# Shaping an antibody against ribosome-binding factor A

The target was ribosome-binding factor A from the Patescibacteria group: MKGDRLIKLNKELQKAFGAFVERESNKESLITVTRCDISPDLKNVIVFISVFPEDKEDSVIKFLERRKWDAREYIKSRITTRVIPFVDFQIDYGDKNRRHIDSLLKKENL

The starting binder was an antibody Fv, a pair of heavy and light variable domains: VH: EVQLVESGGGLVKPGGSLKLSCTASGFTFSISPMSWVRQTPEKRLEWVAFINDNGRLKYYPDTVKGRFTISRDNAENTLYLQMSSLKSEDTAIYYCARFPPPSEYYWGLGTTLTVSS VL: DIQMTQSPSSLSASLGGRVTITCKASQDVRDKLAWYQHKPGKGPRLLIHYASKLAPGIPSRFSGSGSGRDYSFSISNLEPEDVATYYCLQYYGDESFGAGTKLELK

In silico complex, binder last:
């Protein structure tokens, strides 16, 4: 699949997985789907999430891992591709890495 | 059509070890999260282990954490439960179960573990 | 952990009668609640899932209702084969079961 179509599909998947998480959540933590990364062969998608508060990240990953099949079934009706990807949920470490670096710089008064 | 067949139960002394197996058929095992559940002699049902589809994530209640290890072989459609440091309170019928949903949530007949001197 | 309080622990009822069993969850389980029948020497049998949906092949004299934390299960037109222990199961989080209800016929 060409790059423009992958970007469009990732945005569609982000919207679909965002709706799924909102439906299933018990509202004890804020779960946001920040981006998706579908493989070019469409067989696998990584769904990146952020969790607030951060100390709930492990419980949220556990919660979502019990629902991977439900998530895949949910997106079947929301996307038009012939191949339905297998789902993996991961914490979006991009934002966390930036905050860690910022914390180290503050510690050094730089 | 869905079948889950547990095996490997038996009589074990306290402190011993035993490995249970569960062979699955009639569904796509490699994309299904799986669990072990036990029934005590008092007829209570207790969840004892969960494993996700690719085997990377495993969860246990505190009662067995550190003593039990769930694993899977997706090529052989087989689920395992390695039990060590067994106690008399681990005596139970052990069932493997396909993790819900959808509508095809199945259990086998179970395999019996007895922990006795 | 989500705790399930099931009541009553046992009951006795007449053929053709009706019984109701309840389960209360320690938190909202979003209708991720199932009812199982268990007889000695057999594996548990799924009767109801998603709080109110009959499993395939289960007669409509079995029913479930409820939402949030409070769930009910009923059997109408009781038959001799209904003698069993019944369990609720929440599967919203780590699976946990009610303590069970033993049903006997008078």
């Amino acid at each position: 699949m060409k790059g423009d179509r992958l970007i469009k599909l990732n945005k569609e998947l982000q919207k679909a997985f965002g709706a799924f998480v909102e439906r299933e959540s018990n509202k004890e933590s804020l779960i946001t789907v920040t981006r998706c990364d579908i493989s070019p062969d469409l067989k696998n998608v990584i769904v990146f999430i952020s969790v607030f508060p951060e100390d709930k990240e492990d419980s949220v990953i556990k919660f979502l891992e019990r629902r991977k099949w439900d998530a895949r079934e949910y997106i079947k009706s929301r996307i038009t591709t012939r191949v339905i990807p297998f789902v993996d949920f991961q914490i979006d470490y991009g934002d966390k890495n930036r905050r860690h670096i910022d914390s180290l710089l503050k510690k050094e008064n730089l | 059509e869905v079948q889950l067949v547990e095996s490997g139960g038996g009589l074990v002394k306290p402190g011993g070890s035993l490995k249970l197996s569960c062979t699955a058929s009639g569904f796509t095992f490699s994309i299904s999260p799986m669990s072990w559940v036990r029934q005590t002699p008092e007829k209570r049902l207790e969840w004892v282990a969960f494993i996700n589809d690719n085997g990377r994530l495993k969860y246990y209640p505190d009662t067995v954490k550190g003593r039990f290890t769930i694993s899977r072989d997706n090529a052989e459609n087989t689920l395992y439960l390695q039990m060590s440091s067994l106690k008399s309170e681990d005596t139970a019928i052990y069932y493997c179960a396909r993790f819900p949903p959808p509508s095809e949530y199945y259990w086998g007949l179970g395999t019996t573990l007895t922990v006795s001197s | 952990d989500i705790q399930m309080t099931q009541s009553p622990s046992s009951l006795s009822a007449s053929l053709g009668g009706r019984v109701t069993i309840t389960c209360k969850a320690s938190q909202d389980v979003r209708d991720k609640l199932a009812w199982y029948q268990h007889k000695p020497g057999k594996g548990p049998r799924l009767l109801i899932h998603y709080a109110s949906k009959l499993a395939p092949g289960i007669p409509s004299r079995f029913s479930g209702s409820g939402s949030g934390r409070d769930y009910s299960f009923s059997i109408s037109n009781l038959e001799p084969e209904d003698v069993a222990t019944y369990y609720c199961l929440q599967y919203y989080g780590d699976e946990s079961f009610g303590a069970g209800t033993k049903l006997e016929l008078k």

The site centered on a helical stretch of the target that included K62, F63, E65, R66, R67, K68 and W69. The light chain also reached the target's R23 to N26, where a helix runs into a loop, and the heavy chain reached a strand at F86.

Antibody residues are labeled heavy or light and numbered sequentially along each chain, and residues without either label belong to the target. Each design was built from and compared with the best one so far, called the reference. All structures and effects here are computed predictions, untested by experiment.

## The CDR3 loops and the target helix

The first design made the change light Y92D in CDR-L3, and predicted affinity decreased. The tyrosine had rested against the target's N26, F63 and R67 and hydrogen bonded to the backbone of E24 and N26, while its own backbone bonded to R67. The variant could not be placed reliably on the target. Aspartate was probably too short to span the gap between loop and helix, and it offered no ring to F63.

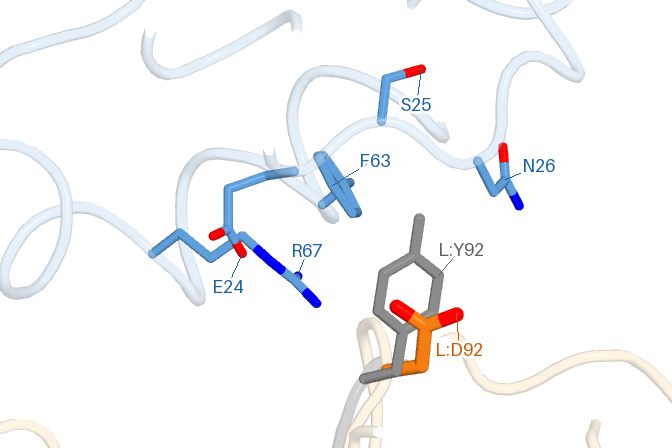
Light Y92D laid onto the reference pose near target E24, N26, F63 and R67, with the old side chain in gray, the new one in orange and target residues in blue. Throughout, dashed lines are the polar contacts of just the one model drawn; the discussion ignores those that don't recur across predictions.

Heavy P102L/light D94A, in CDR-H3 and CDR-L3, was computed to be strongly unfavorable. The proline had sat against the target's W69, and the aspartate had formed salt bridges with K62 and R66. No dependable binding arrangement emerged. Alanine cannot pair with those charges and leucine may have loosened the heavy loop, but the effects could not be separated.

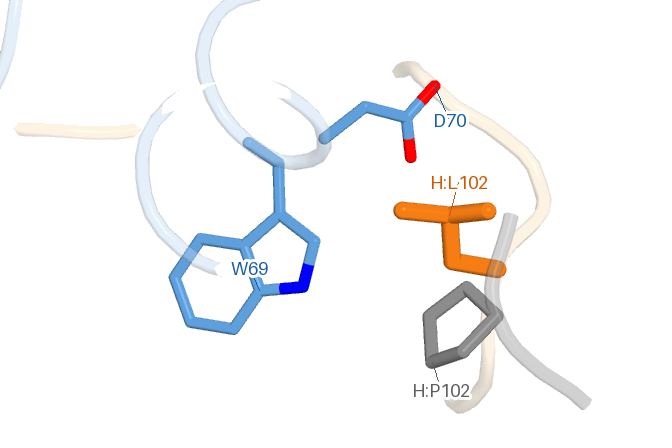
Heavy P102L beside target W69 and D70.

With heavy P100Q in CDR-H3, predicted affinity stayed about the same. The proline had only grazed the target's R66, and glutamine found no lasting partner. Elsewhere, heavy Y59 gained a hydrogen bond to the backbone of K62, without evident benefit. The starting antibody remained the reference.

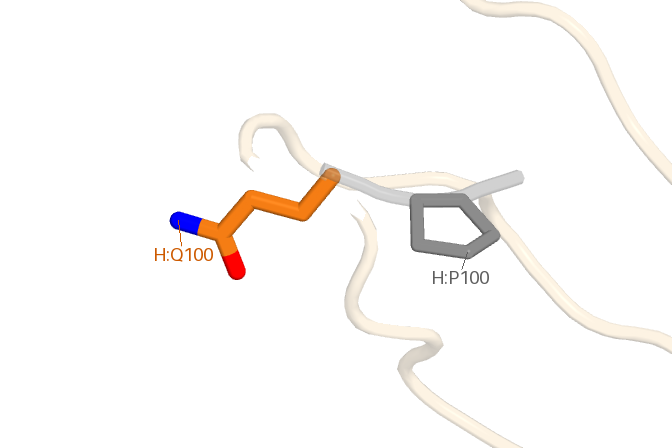
Heavy P100Q, with the old binder laid onto the new pose and no target residue near enough to draw.

Back in CDR-L3, light Y92P was expected to reduce affinity sharply. Proline has neither the aromatic ring that had met the target's F63 and R67 nor a hydroxyl to offer the backbone of E24 and N26. It also restricts the backbone, which may have distorted the loop, although the complex was too uncertain to show this.

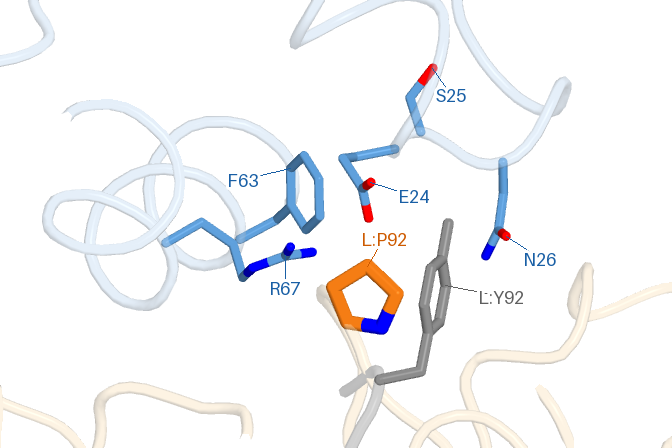
Light Y92P with target E24, S25, N26, F63 and R67.

## CDR-H2 and the neighboring loops

Heavy Y59W enlarged an aromatic residue in CDR-H2, and the modelled interface improved. Tyrosine had leaned on the target's K62, whereas tryptophan lay across I61, K62 and E65. Even charged residues such as lysine and glutamate have nonpolar stems, and the broader ring probably covered these and the isoleucine more fully. This design became the reference.

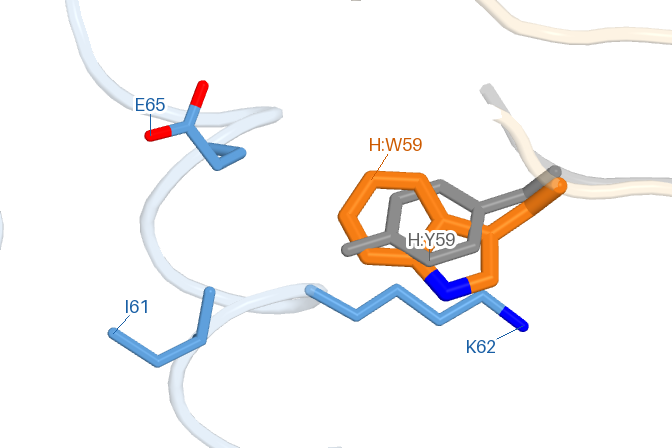
Heavy Y59W with target I61, K62 and E65.

The next design combined heavy F50L/light Y92W, in CDR-H2 and CDR-L3, with a strongly negative predicted effect. Heavy F50 had pressed against the target's R66, while light Y92 had linked the E24 and N26 backbone to F63 and R67. The new contacts could not be established. Leucine lacks a flat face for arginine, and tryptophan adds bulk while dropping the hydroxyl, so either change could have been responsible.

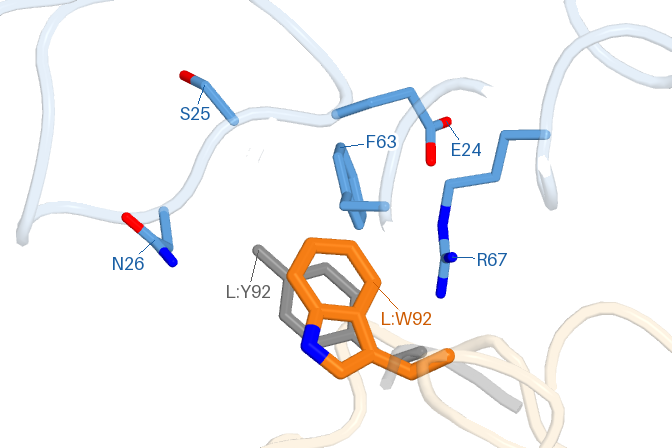
Light Y92W alongside target E24, S25, N26, F63 and R67.

Heavy L57R in CDR-H2 was computed to be roughly neutral. Leucine had touched the target's E65. Arginine kept that contact, reached I61, formed salt bridges with E65 and D88, and hydrogen bonded to the backbone of F89. Heavy F50 and heavy N52 also settled against E65. These richer contacts did not explain the flat result, and the reference kept its leucine.

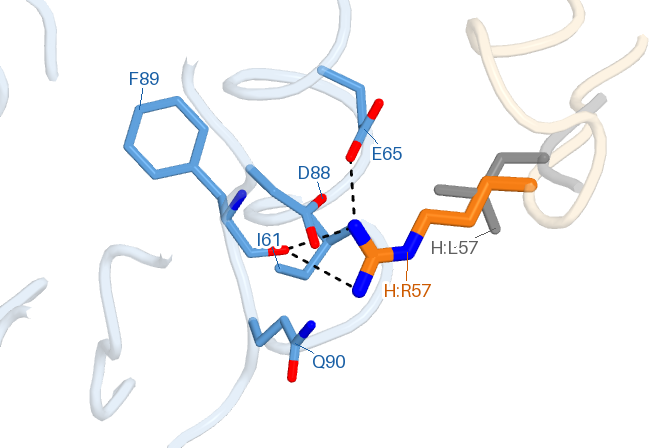
Heavy L57R among target I61, E65, D88, F89 and Q90.

With heavy F50N/P101L, in CDR-H2 and CDR-H3, the modelled interface deteriorated. Asparagine hardly reached the target's R66, where the phenyl ring had rested, while leucine met W69 as the proline had. Heavy N52 lost its hydrogen bond to E65, and the backbone of light G93 gained one to R66. Losing the ring was a plausible cause, though neither change was tried alone.

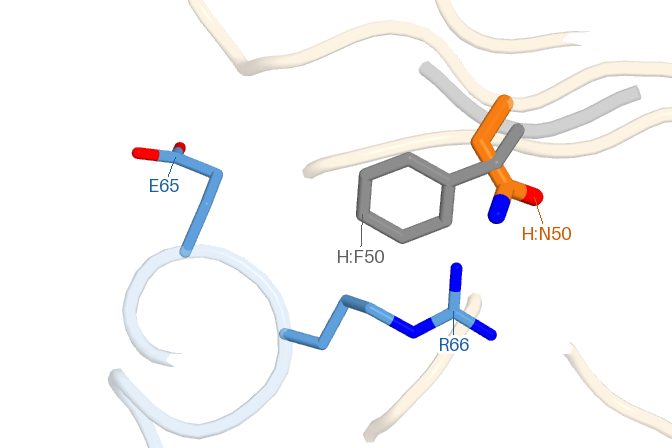
Heavy F50N next to target E65 and R66.

## Charged residues of the light chain

Light E95Y altered CDR-L3, and predicted affinity decreased steeply. The glutamate had formed a salt bridge with the target's R66, and with tyrosine there the antibody had no well-defined position on the target. Since this was a single change, it suggested that R66 needed a negative partner here and that an aromatic ring was no substitute.

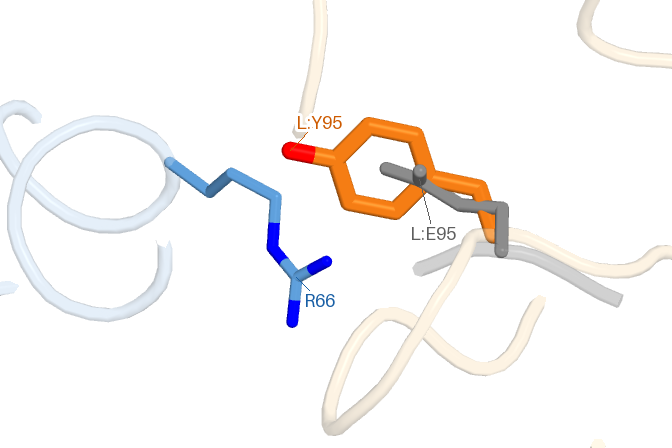
Light E95Y beside target R66.

For light R30I/E95A, in CDR-L1 and CDR-L3, the predicted effect was strongly negative. The arginine had hydrogen bonded to the target's backbone at R23 and S25, and the glutamate had paired with R66. Nonpolar side chains can do neither job, and no trustworthy complex was obtained. The result fit a need for acid at light 95, but the loss of light R30 may also have contributed.

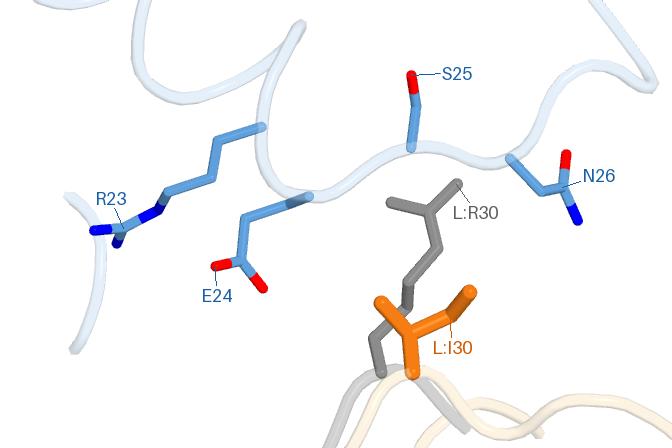
Light R30I laid onto the reference pose, with target R23, E24, S25 and N26.

## Heavy loops along the helix and strand

Heavy L57R/P101N paired changes in CDR-H2 and CDR-H3 and was expected to enhance affinity. Where leucine had met only the target's E65, arginine lay against I61 and E65, formed a salt bridge with E65 and bonded to the F89 backbone. Heavy F50 and heavy N52 again closed in on E65. Asparagine retained the proline's contact with W69.

Because heavy L57R alone had been neutral, adding heavy P101N appeared to tip the balance, though the contacts did not reveal why. Whether it would have helped without the arginine was unknown. Both changes joined heavy Y59W in the reference.

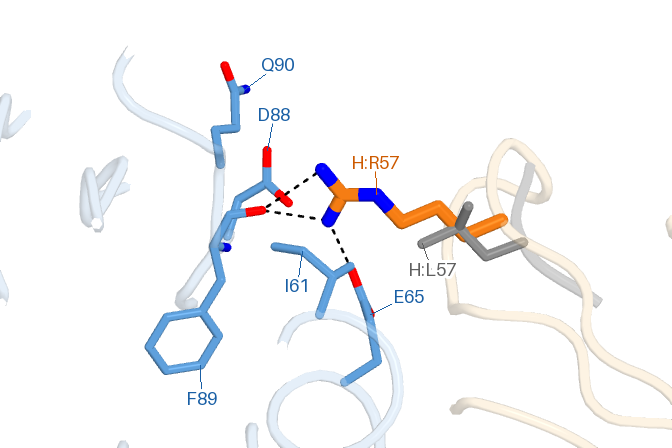
Heavy L57R with target I61, E65, D88, F89 and Q90.

Heavy P100Y, at the adjacent CDR-H3 position, increased predicted affinity. In this reference the proline had made no persistent target contact, whereas tyrosine lay against R66. Aromatic faces pair well with arginine's flat, positively charged end, which may explain why tyrosine helped where glutamine, in an earlier background, had not. The change was carried forward.

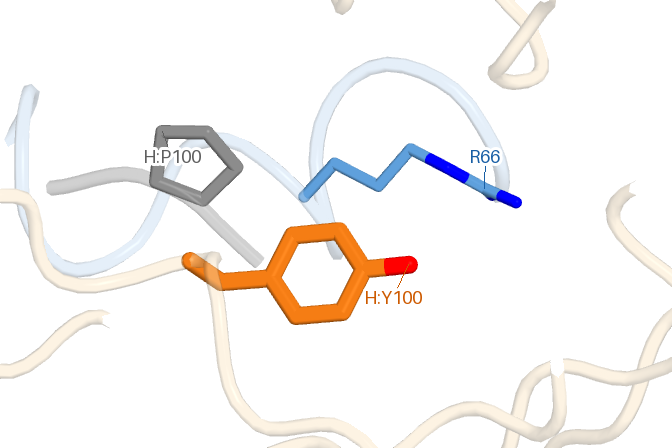
Heavy P100Y near target R66, with the old binder laid onto the new pose.

## The CDR1 and CDR3 loops across the site

Light R30D/Y91W changed CDR-L1 and CDR-L3, and the modelled interface deteriorated greatly. The arginine's hydrogen bonds to the target's R23 and S25 backbone gave way to a faint contact between aspartate and S25. Tryptophan skimmed F63 and R67, much as tyrosine had skimmed R67.

The antibody also shifted. Light K32 lost its salt bridge with E24 and moved against F63, heavy Y100 left R66, and heavy P102 left W69. Aspartate's inability to donate hydrogen bonds to backbone carbonyls, tryptophan's bulk, or both could have caused this.

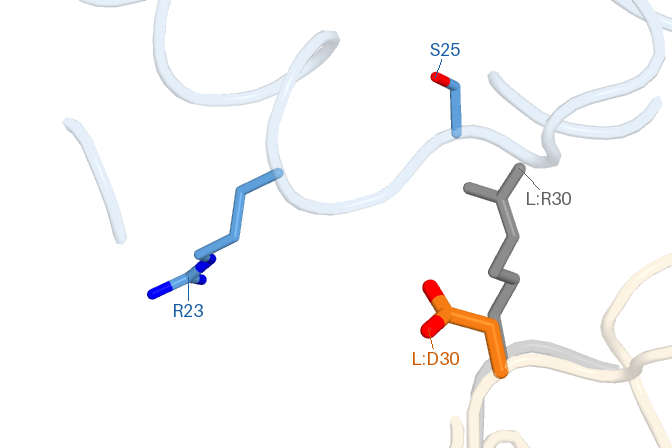
Light R30D near target R23 and S25, with the old binder laid onto the new pose.

In CDR-H3, heavy Y100R was computed to be unfavorable. The tyrosine's contact with the target's R66 disappeared, and arginine merely brushed W69. A new hydrogen bond from the backbone of light Y91 to R67 did not make up the difference. A positive side chain was probably a poor neighbor for R66, consistent with a preference for a ring here.

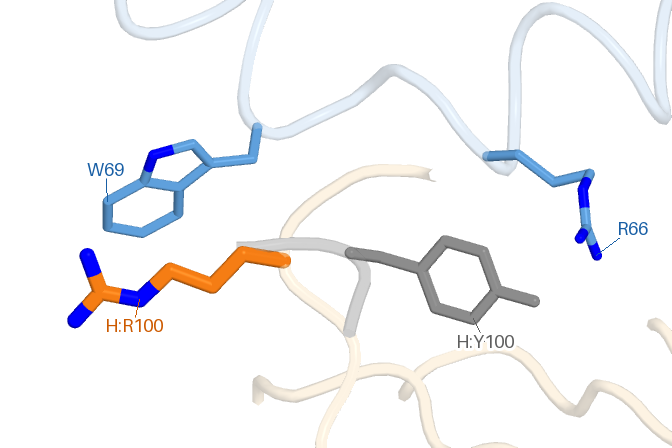
Heavy Y100R with target R66 and W69.

Heavy I31Y in CDR-H1 left predicted affinity essentially unchanged. Isoleucine and tyrosine both rested on the target's F86, and the larger residue found no additional partner. Either side chain apparently supplied enough nonpolar surface, and the reference kept isoleucine.

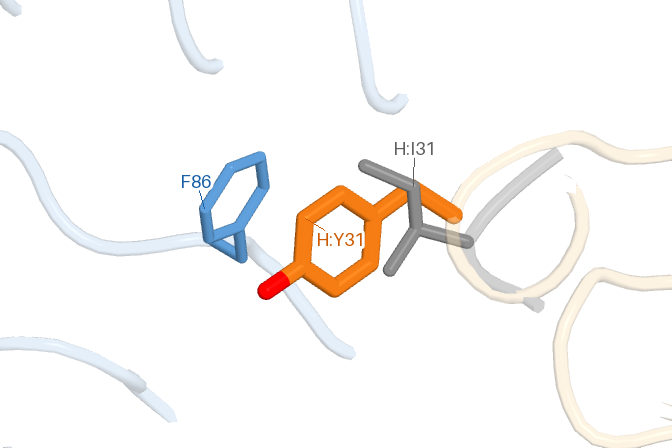
Heavy I31Y beside target F86.

## The whole interface

The best design carried heavy L57R/Y59W/P100Y/P101N with the original light chain: VH: EVQLVESGGGLVKPGGSLKLSCTASGFTFSISPMSWVRQTPEKRLEWVAFINDNGRRKWYPDTVKGRFTISRDNAENTLYLQMSSLKSEDTAIYYCARFYNPSEYYWGLGTTLTVSS VL: DIQMTQSPSSLSASLGGRVTITCKASQDVRDKLAWYQHKPGKGPRLLIHYASKLAPGIPSRFSGSGSGRDYSFSISNLEPEDVATYYCLQYYGDESFGAGTKLELK

Its modelled interface was greatly improved over the start and was predicted with confidence. In this complex, heavy W59 also touched and hydrogen bonded to the target's D58, and heavy N101 hydrogen bonded to W69. The target's D70 formed a salt bridge with light K32 and a hydrogen bond with light Y50.

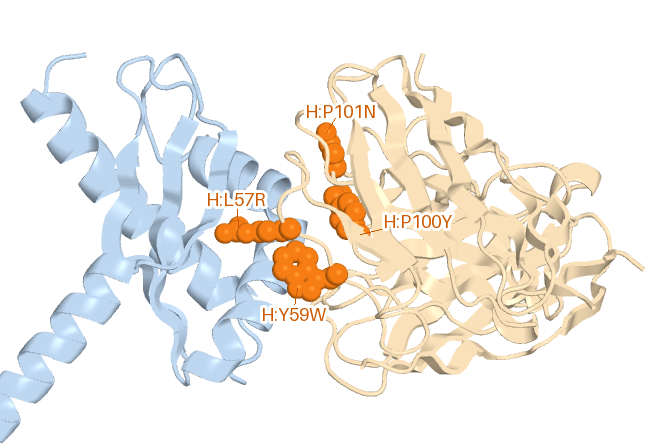
The whole final complex, with the target in pale blue, the antibody in pale orange and the side chains that differ from the start as orange spheres.

For this target, the predictions favored surrounding R66 with acids and aromatic rings: light D94 and light E95 for charge, and heavy F50 and heavy Y100 for flat surfaces. Single changes supported light E95 and heavy Y100, while the evidence for the others came from paired changes. The predictions also favored tyrosine at light 92 to link the target's loop and helix, a broad ring at heavy 59 over I61, K62 and E65, and heavy R57 together with heavy N101. Heavy 31 accepted either isoleucine or tyrosine against F86.

The clearest things to avoid were aspartate or proline at light 92, loss of the acid at light 95, and arginine at heavy 100. More tentatively, since these positions were changed only alongside others, the predictions favored keeping heavy P102 against W69 and a long hydrogen bond donor such as arginine at light 30, facing the target's backbone.